# Reshaping a nanobody's interface with an EthD domain

The starting design was a nanobody (VHH) modelled against an EthD domain-containing protein from Pseudomonadota.

Target sequence: MFKMIGLLKRKPGLTHQEFKQYYESHHRVIGEKYLTGRAVKYVRRYLTGFPDIITGKTPEQPYDVVLEIWYPDKATFEKTSVELAAPEVAAEIAADEDKLFDRDKNAFFYLDEHESELTR

Starting design: EVQLVESGGGLVQPGGSLRLSCAASGRISRNGILGWYRQAPGKGRELVAGIFDGGNFKGYADSVKGRFTISRDNAKNTLYLQMNSLRPEDTAVYYCAFALLWWALSSNDEFFYWGQGTLVTVSS

All structures and outcomes here were computed rather than measured, so real binding may differ. Numbering runs sequentially along each chain, not by an antibody scheme.

The nanobody's Ile33 in CDR1, Phe52 and Phe57 in CDR2, and framework residues Tyr37 and Leu47 lay along a largely helical target stretch from Phe77 to Pro87. In CDR3, Trp102 and Trp103 reached the target's strand residues Met4 and Phe108, while Ser107 hydrogen-bonded to target Asp104. This design was the first reference, the running best against which each new design was compared. All substitutions were in the nanobody.

## p.Phe57Tyr

Phe57 touched target Phe2, Lys74, Phe77, Glu78 and Tyr110. Adding a hydroxyl with p.Phe57Tyr was expected to help, and this design became the reference.

Tyr57 lay against target Glu78, Lys79 and Val82, and both it and neighbouring Asn56 made backbone hydrogen bonds to Glu78. The more polar ring may have favored a different seating of CDR2 on the helix.

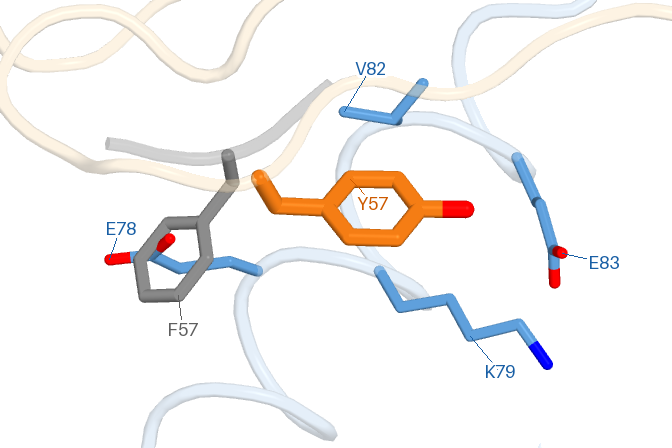
The p.Phe57Tyr site, old binder laid onto the new pose, with the old side chain gray, the new orange, and target Glu78, Lys79 and Val82 blue. Dashes in these pictures mark polar contacts in a single prediction; a bond that most other predictions lack is treated as absent in the text.

## p.Ile33Trp, p.Ala99Leu and p.Ser106Asp

Ile33 rested on target Ser81, Val82 and Ala85. In CDR3, Ala99 grazed target Ala85, and Ser106 skirted target Arg103 and Asp104. With tryptophan, leucine and aspartate in their places, the design scored far below the reference.

It could not be placed reliably on the target. Crowding near target Ala85 or repulsion from Asp104 might have been responsible.

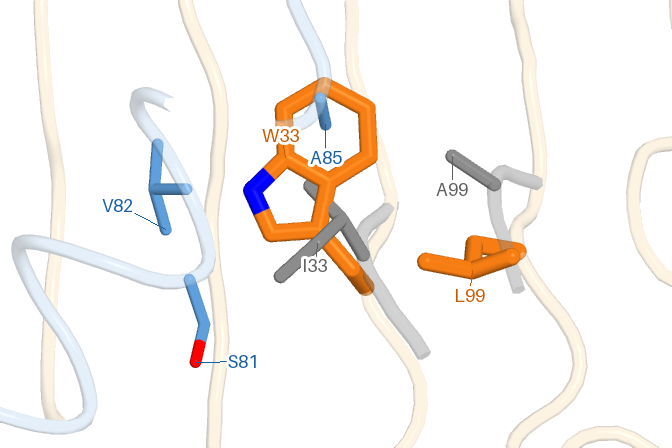
Substitutions p.Ile33Trp and p.Ala99Leu laid onto the earlier pose, beside target Ser81, Val82 and Ala85.

## p.Gly50Asn and p.Phe52His

In CDR2, Gly50 brushed target Val82, and Phe52 covered target Phe77, Glu78 and Ser81. Making both polar was predicted to be severely damaging.

No trustworthy binding arrangement emerged. Asparagine may have lacked room, and histidine may have been a poorer partner for target Phe77.

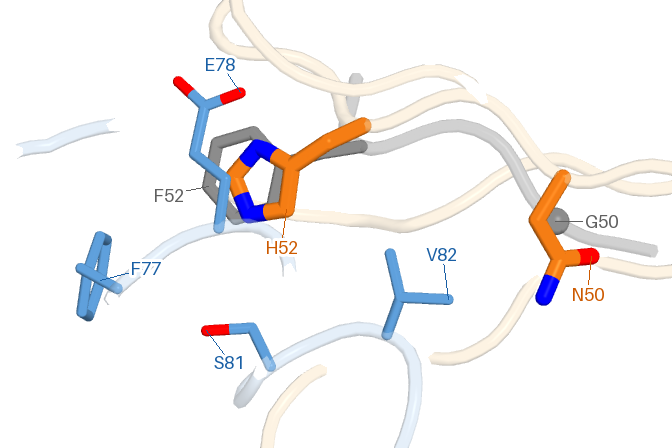
Substitutions p.Phe52His and p.Gly50Asn with target Phe77, Glu78, Ser81 and Val82.

## p.Gly55Arg

Arginine replaced Gly55, a CDR2 residue in marginal contact with target Glu78. The predicted effect was strongly negative.

Despite the prospect of a salt bridge, the nanobody's placement became uncertain. The loop may depend on glycine's small size or its access to unusual backbone angles.

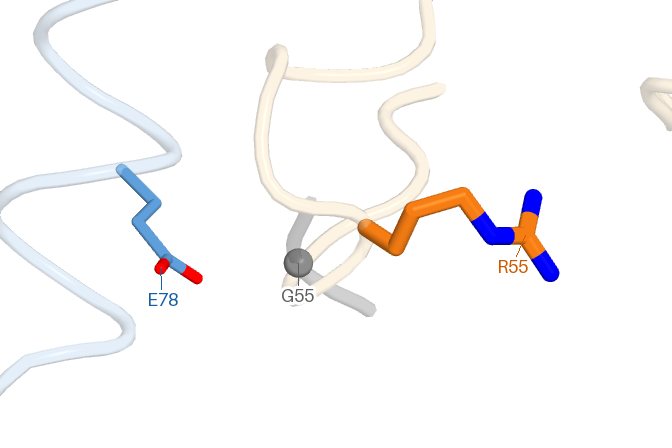
Substitution p.Gly55Arg beside target Glu78.

## p.Asn31Leu, p.Ile33Val and p.Leu105Arg

Asn31 in CDR1 had no consistent target contact, Ile33 met target Ser81, Val82 and Ala85, and Leu105 in CDR3 leaned on target Arg103. The design with leucine, valine and arginine at these positions scored above the reference, and all three were carried forward.

Leu31 still lacked a steady partner, and Val33 kept target Val82 and Ala85. Arg105 lay against target Arg103 despite their like charges. These contacts did not explain the gain.

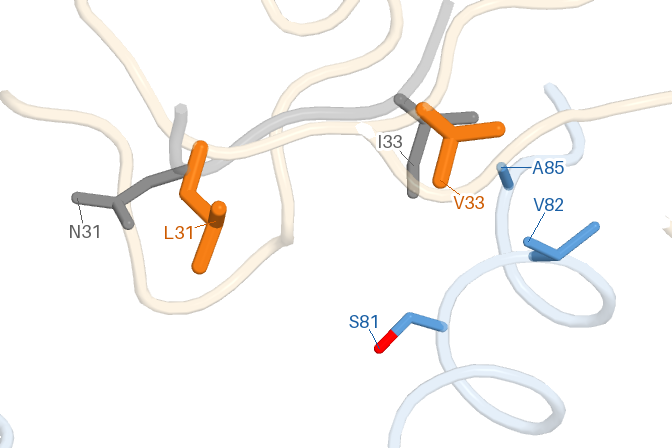
Substitutions p.Ile33Val and p.Asn31Leu with target Ser81, Val82 and Ala85.

## p.Gly59Ala, p.Ala99Val and p.Phe111Tyr

Gly59 in CDR2 and Ala99 only just reached target Val82 and Ala85, respectively, while Phe111 in CDR3 sat on target Ala90 and Ala94. Enlarging all three was expected to hurt badly.

The modelled complex was too uncertain to show new contacts. Small residues may be needed for a close approach to the helix, and the target's alanine side chains offered a hydroxyl no partner.

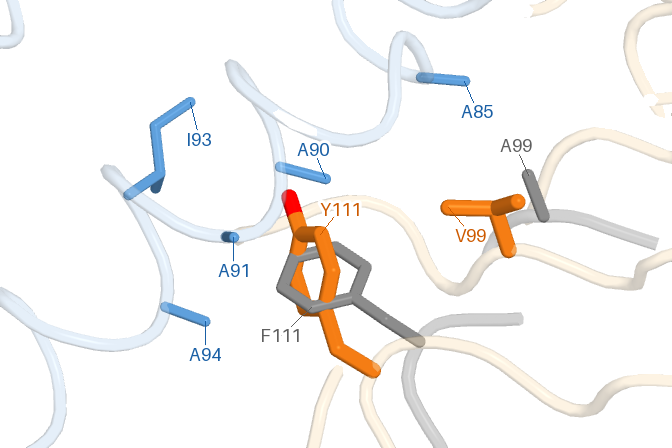
Substitutions p.Phe111Tyr and p.Ala99Val with target Ala85, Ala90 and Ala94.

## p.Phe52Gln and p.Arg105Ser

Glutamine replaced Phe52, which touched target Phe77, Glu78 and Ser81, and serine replaced Arg105 beside target Arg103. This design was expected to be a much weaker binder.

Ser105 traded the like-charge pairing for a hydrogen bond to target Arg103, but Gln52 lost target Phe77. The nanobody's Phe112 and Trp114 also left target Ala85 and Pro87, respectively. As in the histidine design, losing the phenyl ring was a plausible cause, though never tested alone.

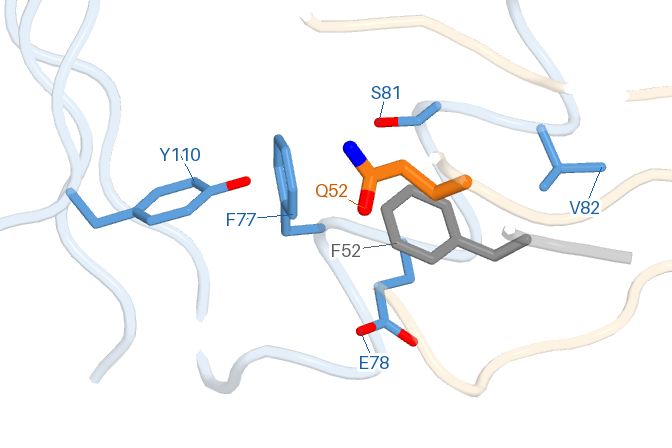
Substitution p.Phe52Gln among target Phe77, Glu78 and Ser81.

## p.Gly55Ala, p.Asn56Phe and p.Ser106Gly

Gly55 grazed target Glu78, Asn56 made a backbone hydrogen bond to it, and Ser106 lightly met target Arg103 and Asp104. Changed to alanine, phenylalanine and glycine, they gave a design that scored far below the reference.

Ala55 settled against target Glu78 and Gly106 stayed peripheral, but Phe56 had no steady contact and Tyr57 lost its backbone hydrogen bond. Disrupted bonding between CDR2 and the helix probably outweighed the added contact.

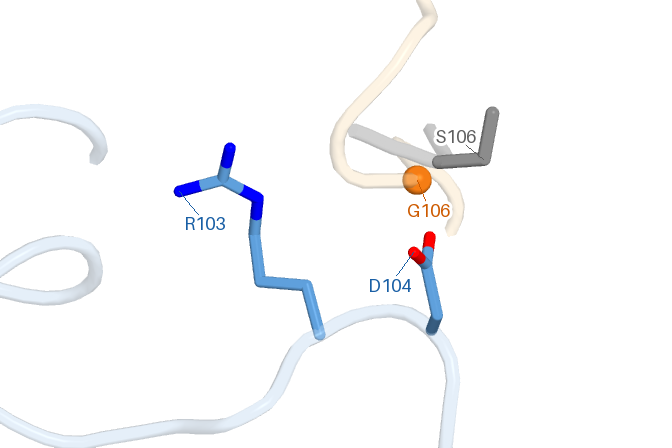
Substitution p.Ser106Gly near target Arg103 and Asp104.

## p.Tyr57Trp and p.Trp103Met

Tyr57 lay along target Glu78, Lys79 and Val82, and Trp103 contacted target Met4, Phe77 and Phe108. Substituting tryptophan and methionine, respectively, had a large negative predicted effect.

Both kept those neighbours, and the nanobody's Trp102 gained target Leu67. However, position 57 lost its backbone hydrogen bond, and Phe112 and Trp114 again parted from target Ala85 and Pro87. The bulkier ring may have shifted the nanobody, although methionine could also have contributed.

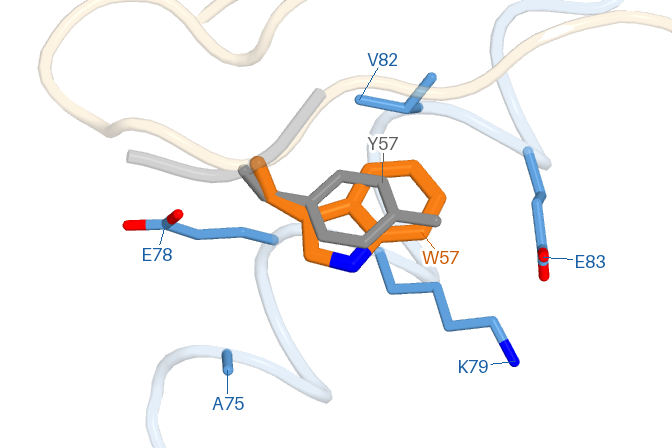
Substitution p.Tyr57Trp with target Glu78, Lys79 and Val82.

## p.Gly50Val, p.Gly55Leu and p.Leu101Trp

Gly50 and Gly55 skimmed target Val82 and Glu78, respectively, and Leu101 in CDR3 touched target Ser81. Larger hydrophobic residues at all three were predicted to be highly damaging.

No dependable complex was obtained. The result fitted the earlier losses on replacing either glycine, though Trp101 might also have caused crowding.

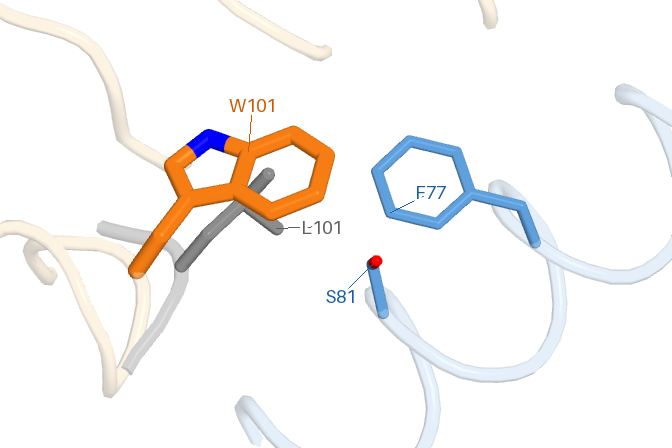
Substitution p.Leu101Trp beside target Phe77 and Ser81.

## p.Trp102Tyr

In the reference, Trp102 contacted target Ile69 and Ile93. Tyrosine here was predicted to be tolerated, with essentially no change, and was not carried forward.

Tyr102 kept target Ile93 and exchanged Ile69 for Glu97, suggesting that a smaller aromatic ring could serve in this setting.

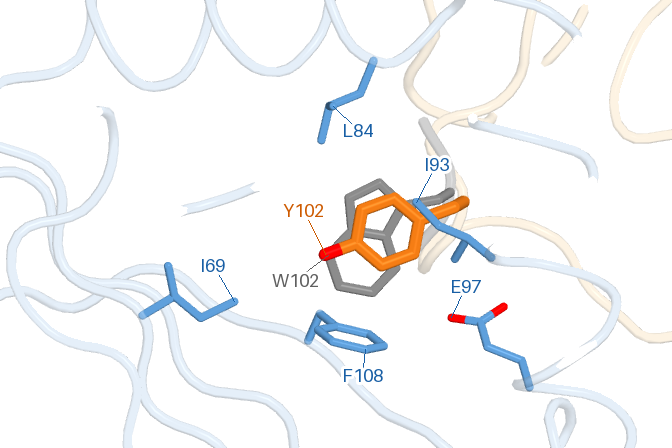
Substitution p.Trp102Tyr among target Ile69, Ile93 and Glu97.

## p.Ile51Leu, p.Asn56Tyr and p.Tyr57Met

Within CDR2, Ile51 brushed target Val82, while Asn56 and Tyr57 made their backbone hydrogen bonds to target Glu78. With leucine, tyrosine and methionine, the design was expected to be a weaker binder.

Leu51 and Tyr56 made only glancing contact, and Met57 touched target Ala75, Glu78 and Lys79. Both hydrogen bonds disappeared, and nanobody positions 47 and 57 lost target Val82, which together probably explained the decline.

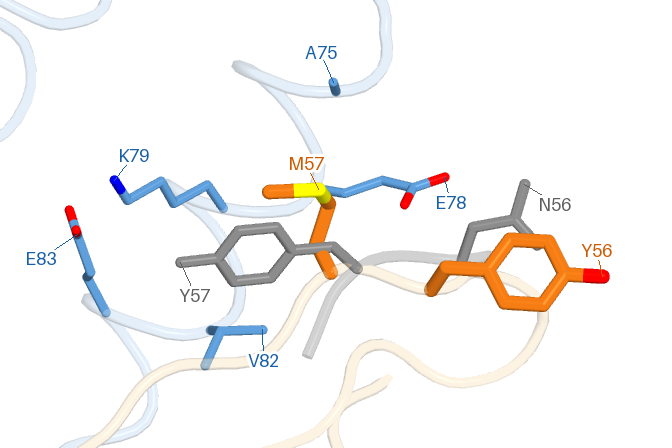
Substitutions p.Tyr57Met and p.Asn56Tyr with target Ala75, Glu78, Lys79 and Val82.

## p.Trp103Gly and p.Phe111Leu

Glycine replaced Trp103, which lay against target Met4, Phe77 and Phe108, and leucine replaced Phe111 over target Ala90 and Ala94. The pair was predicted to be advantageous, and this design became the reference.

Leu111 kept both alanine contacts, while Gly103 scarcely reached target Phe108. Neighbouring Trp102 left target Ile93, took over Met4 and Phe77, and hydrogen-bonded to Ser81. Removing one tryptophan may have let the other fit better, though neither substitution was tested alone. Nanobody Phe112 and Trp114 lost target Ala85 and Pro87 here too, so those contacts appeared dispensable.

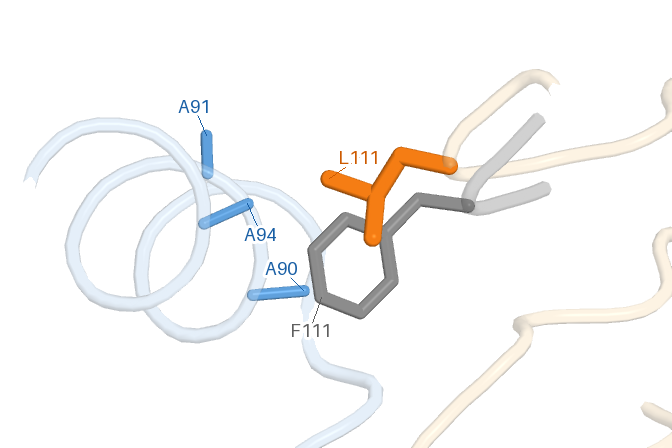
Substitution p.Phe111Leu with target Ala90, Ala91 and Ala94.

## p.Leu101Val

Leu101, resting on target Ser81, was shortened to valine. The design scored about level with the reference, which kept leucine.

Val101 hardly reached target Ser81, but Leu47 gained target Ala86, and Ala99 and Phe112 closed on target Ala85. These shifts may have cancelled out.

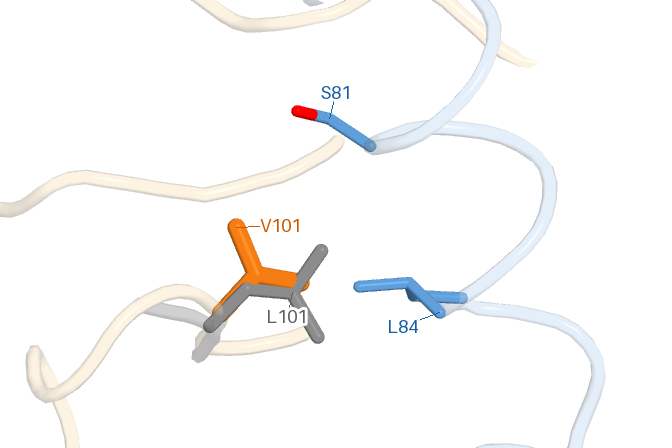
Substitution p.Leu101Val near target Ser81 and Leu84.

## p.Ile28Leu, p.Ala99Pro and p.Ala104Pro

Ile28 in CDR1 and Ala104 in CDR3 had no lasting target contact, and Ala99 grazed target Ala85. Introducing leucine and two prolines was expected to hurt.

Leu28 and Pro99 added no contact, while Leu47 gained target Ala86 and Leu101 gained target Leu84 and Ala85. Pro104 pressed against target Asp104, and Ser107 lost its hydrogen bonds to that residue. The prolines may have constrained CDR3 in a shape unsuited to those bonds.

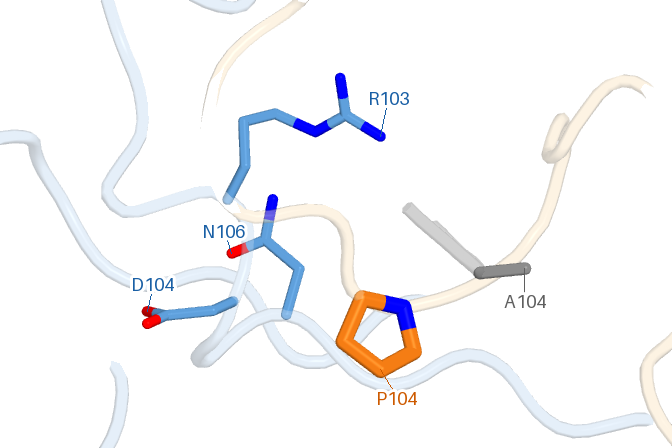
Substitution p.Ala104Pro, old binder laid onto the new pose, with target Arg103, Asp104 and Asn106.

## The resulting design

The best design carried p.Asn31Leu, p.Ile33Val, p.Phe57Tyr, p.Trp103Gly, p.Leu105Arg and p.Phe111Leu. It scored far above the start, with a confidently predicted interface.

Final sequence: EVQLVESGGGLVQPGGSLRLSCAASGRISRLGVLGWYRQAPGKGRELVAGIFDGGNYKGYADSVKGRFTISRDNAKNTLYLQMNSLRPEDTAVYYCAFALLWGARSSNDELFYWGQGTLVTVSS

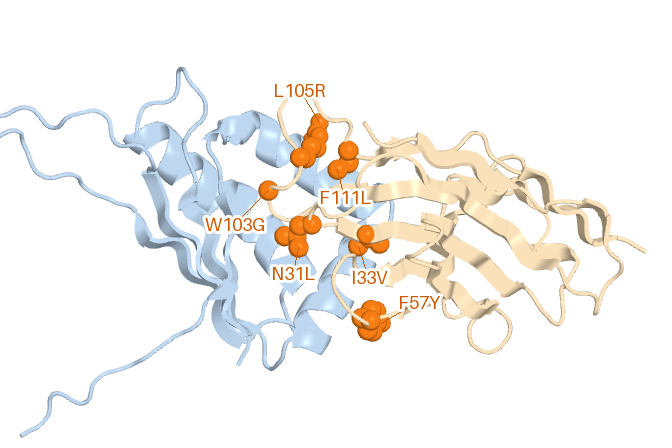
The whole final complex, with the target pale blue, the nanobody pale orange and side chains that differ from the start as orange spheres.

## What this target wants from a binder

Along the target's helix from Phe77 to Ala85, the predictions favored a compact hydrophobic residue at nanobody position 33, phenylalanine at 52, and Asn56 and Tyr57 making backbone hydrogen bonds to target Glu78. Framework Tyr37 and Leu47 completed this surface. Only p.Phe57Tyr showed its predicted benefit in isolation.

In CDR3, they favored an aromatic residue at 102 reaching the target's hydrophobic strand residues, in the best design a tryptophan with glycine beside it. Leucine or valine served at 101, nonpolar Leu111 and Phe112 suited the patch around target Ala90, and Ser107 supplied hydrogen bonds to target Asp104.

The predictions disfavored replacing the nanobody's Gly55. On evidence from combined substitutions only, they also argued against enlarging Gly50 or Ala99, polar residues at 52, and changes that cost the hydrogen bonds to target Glu78 or Asp104.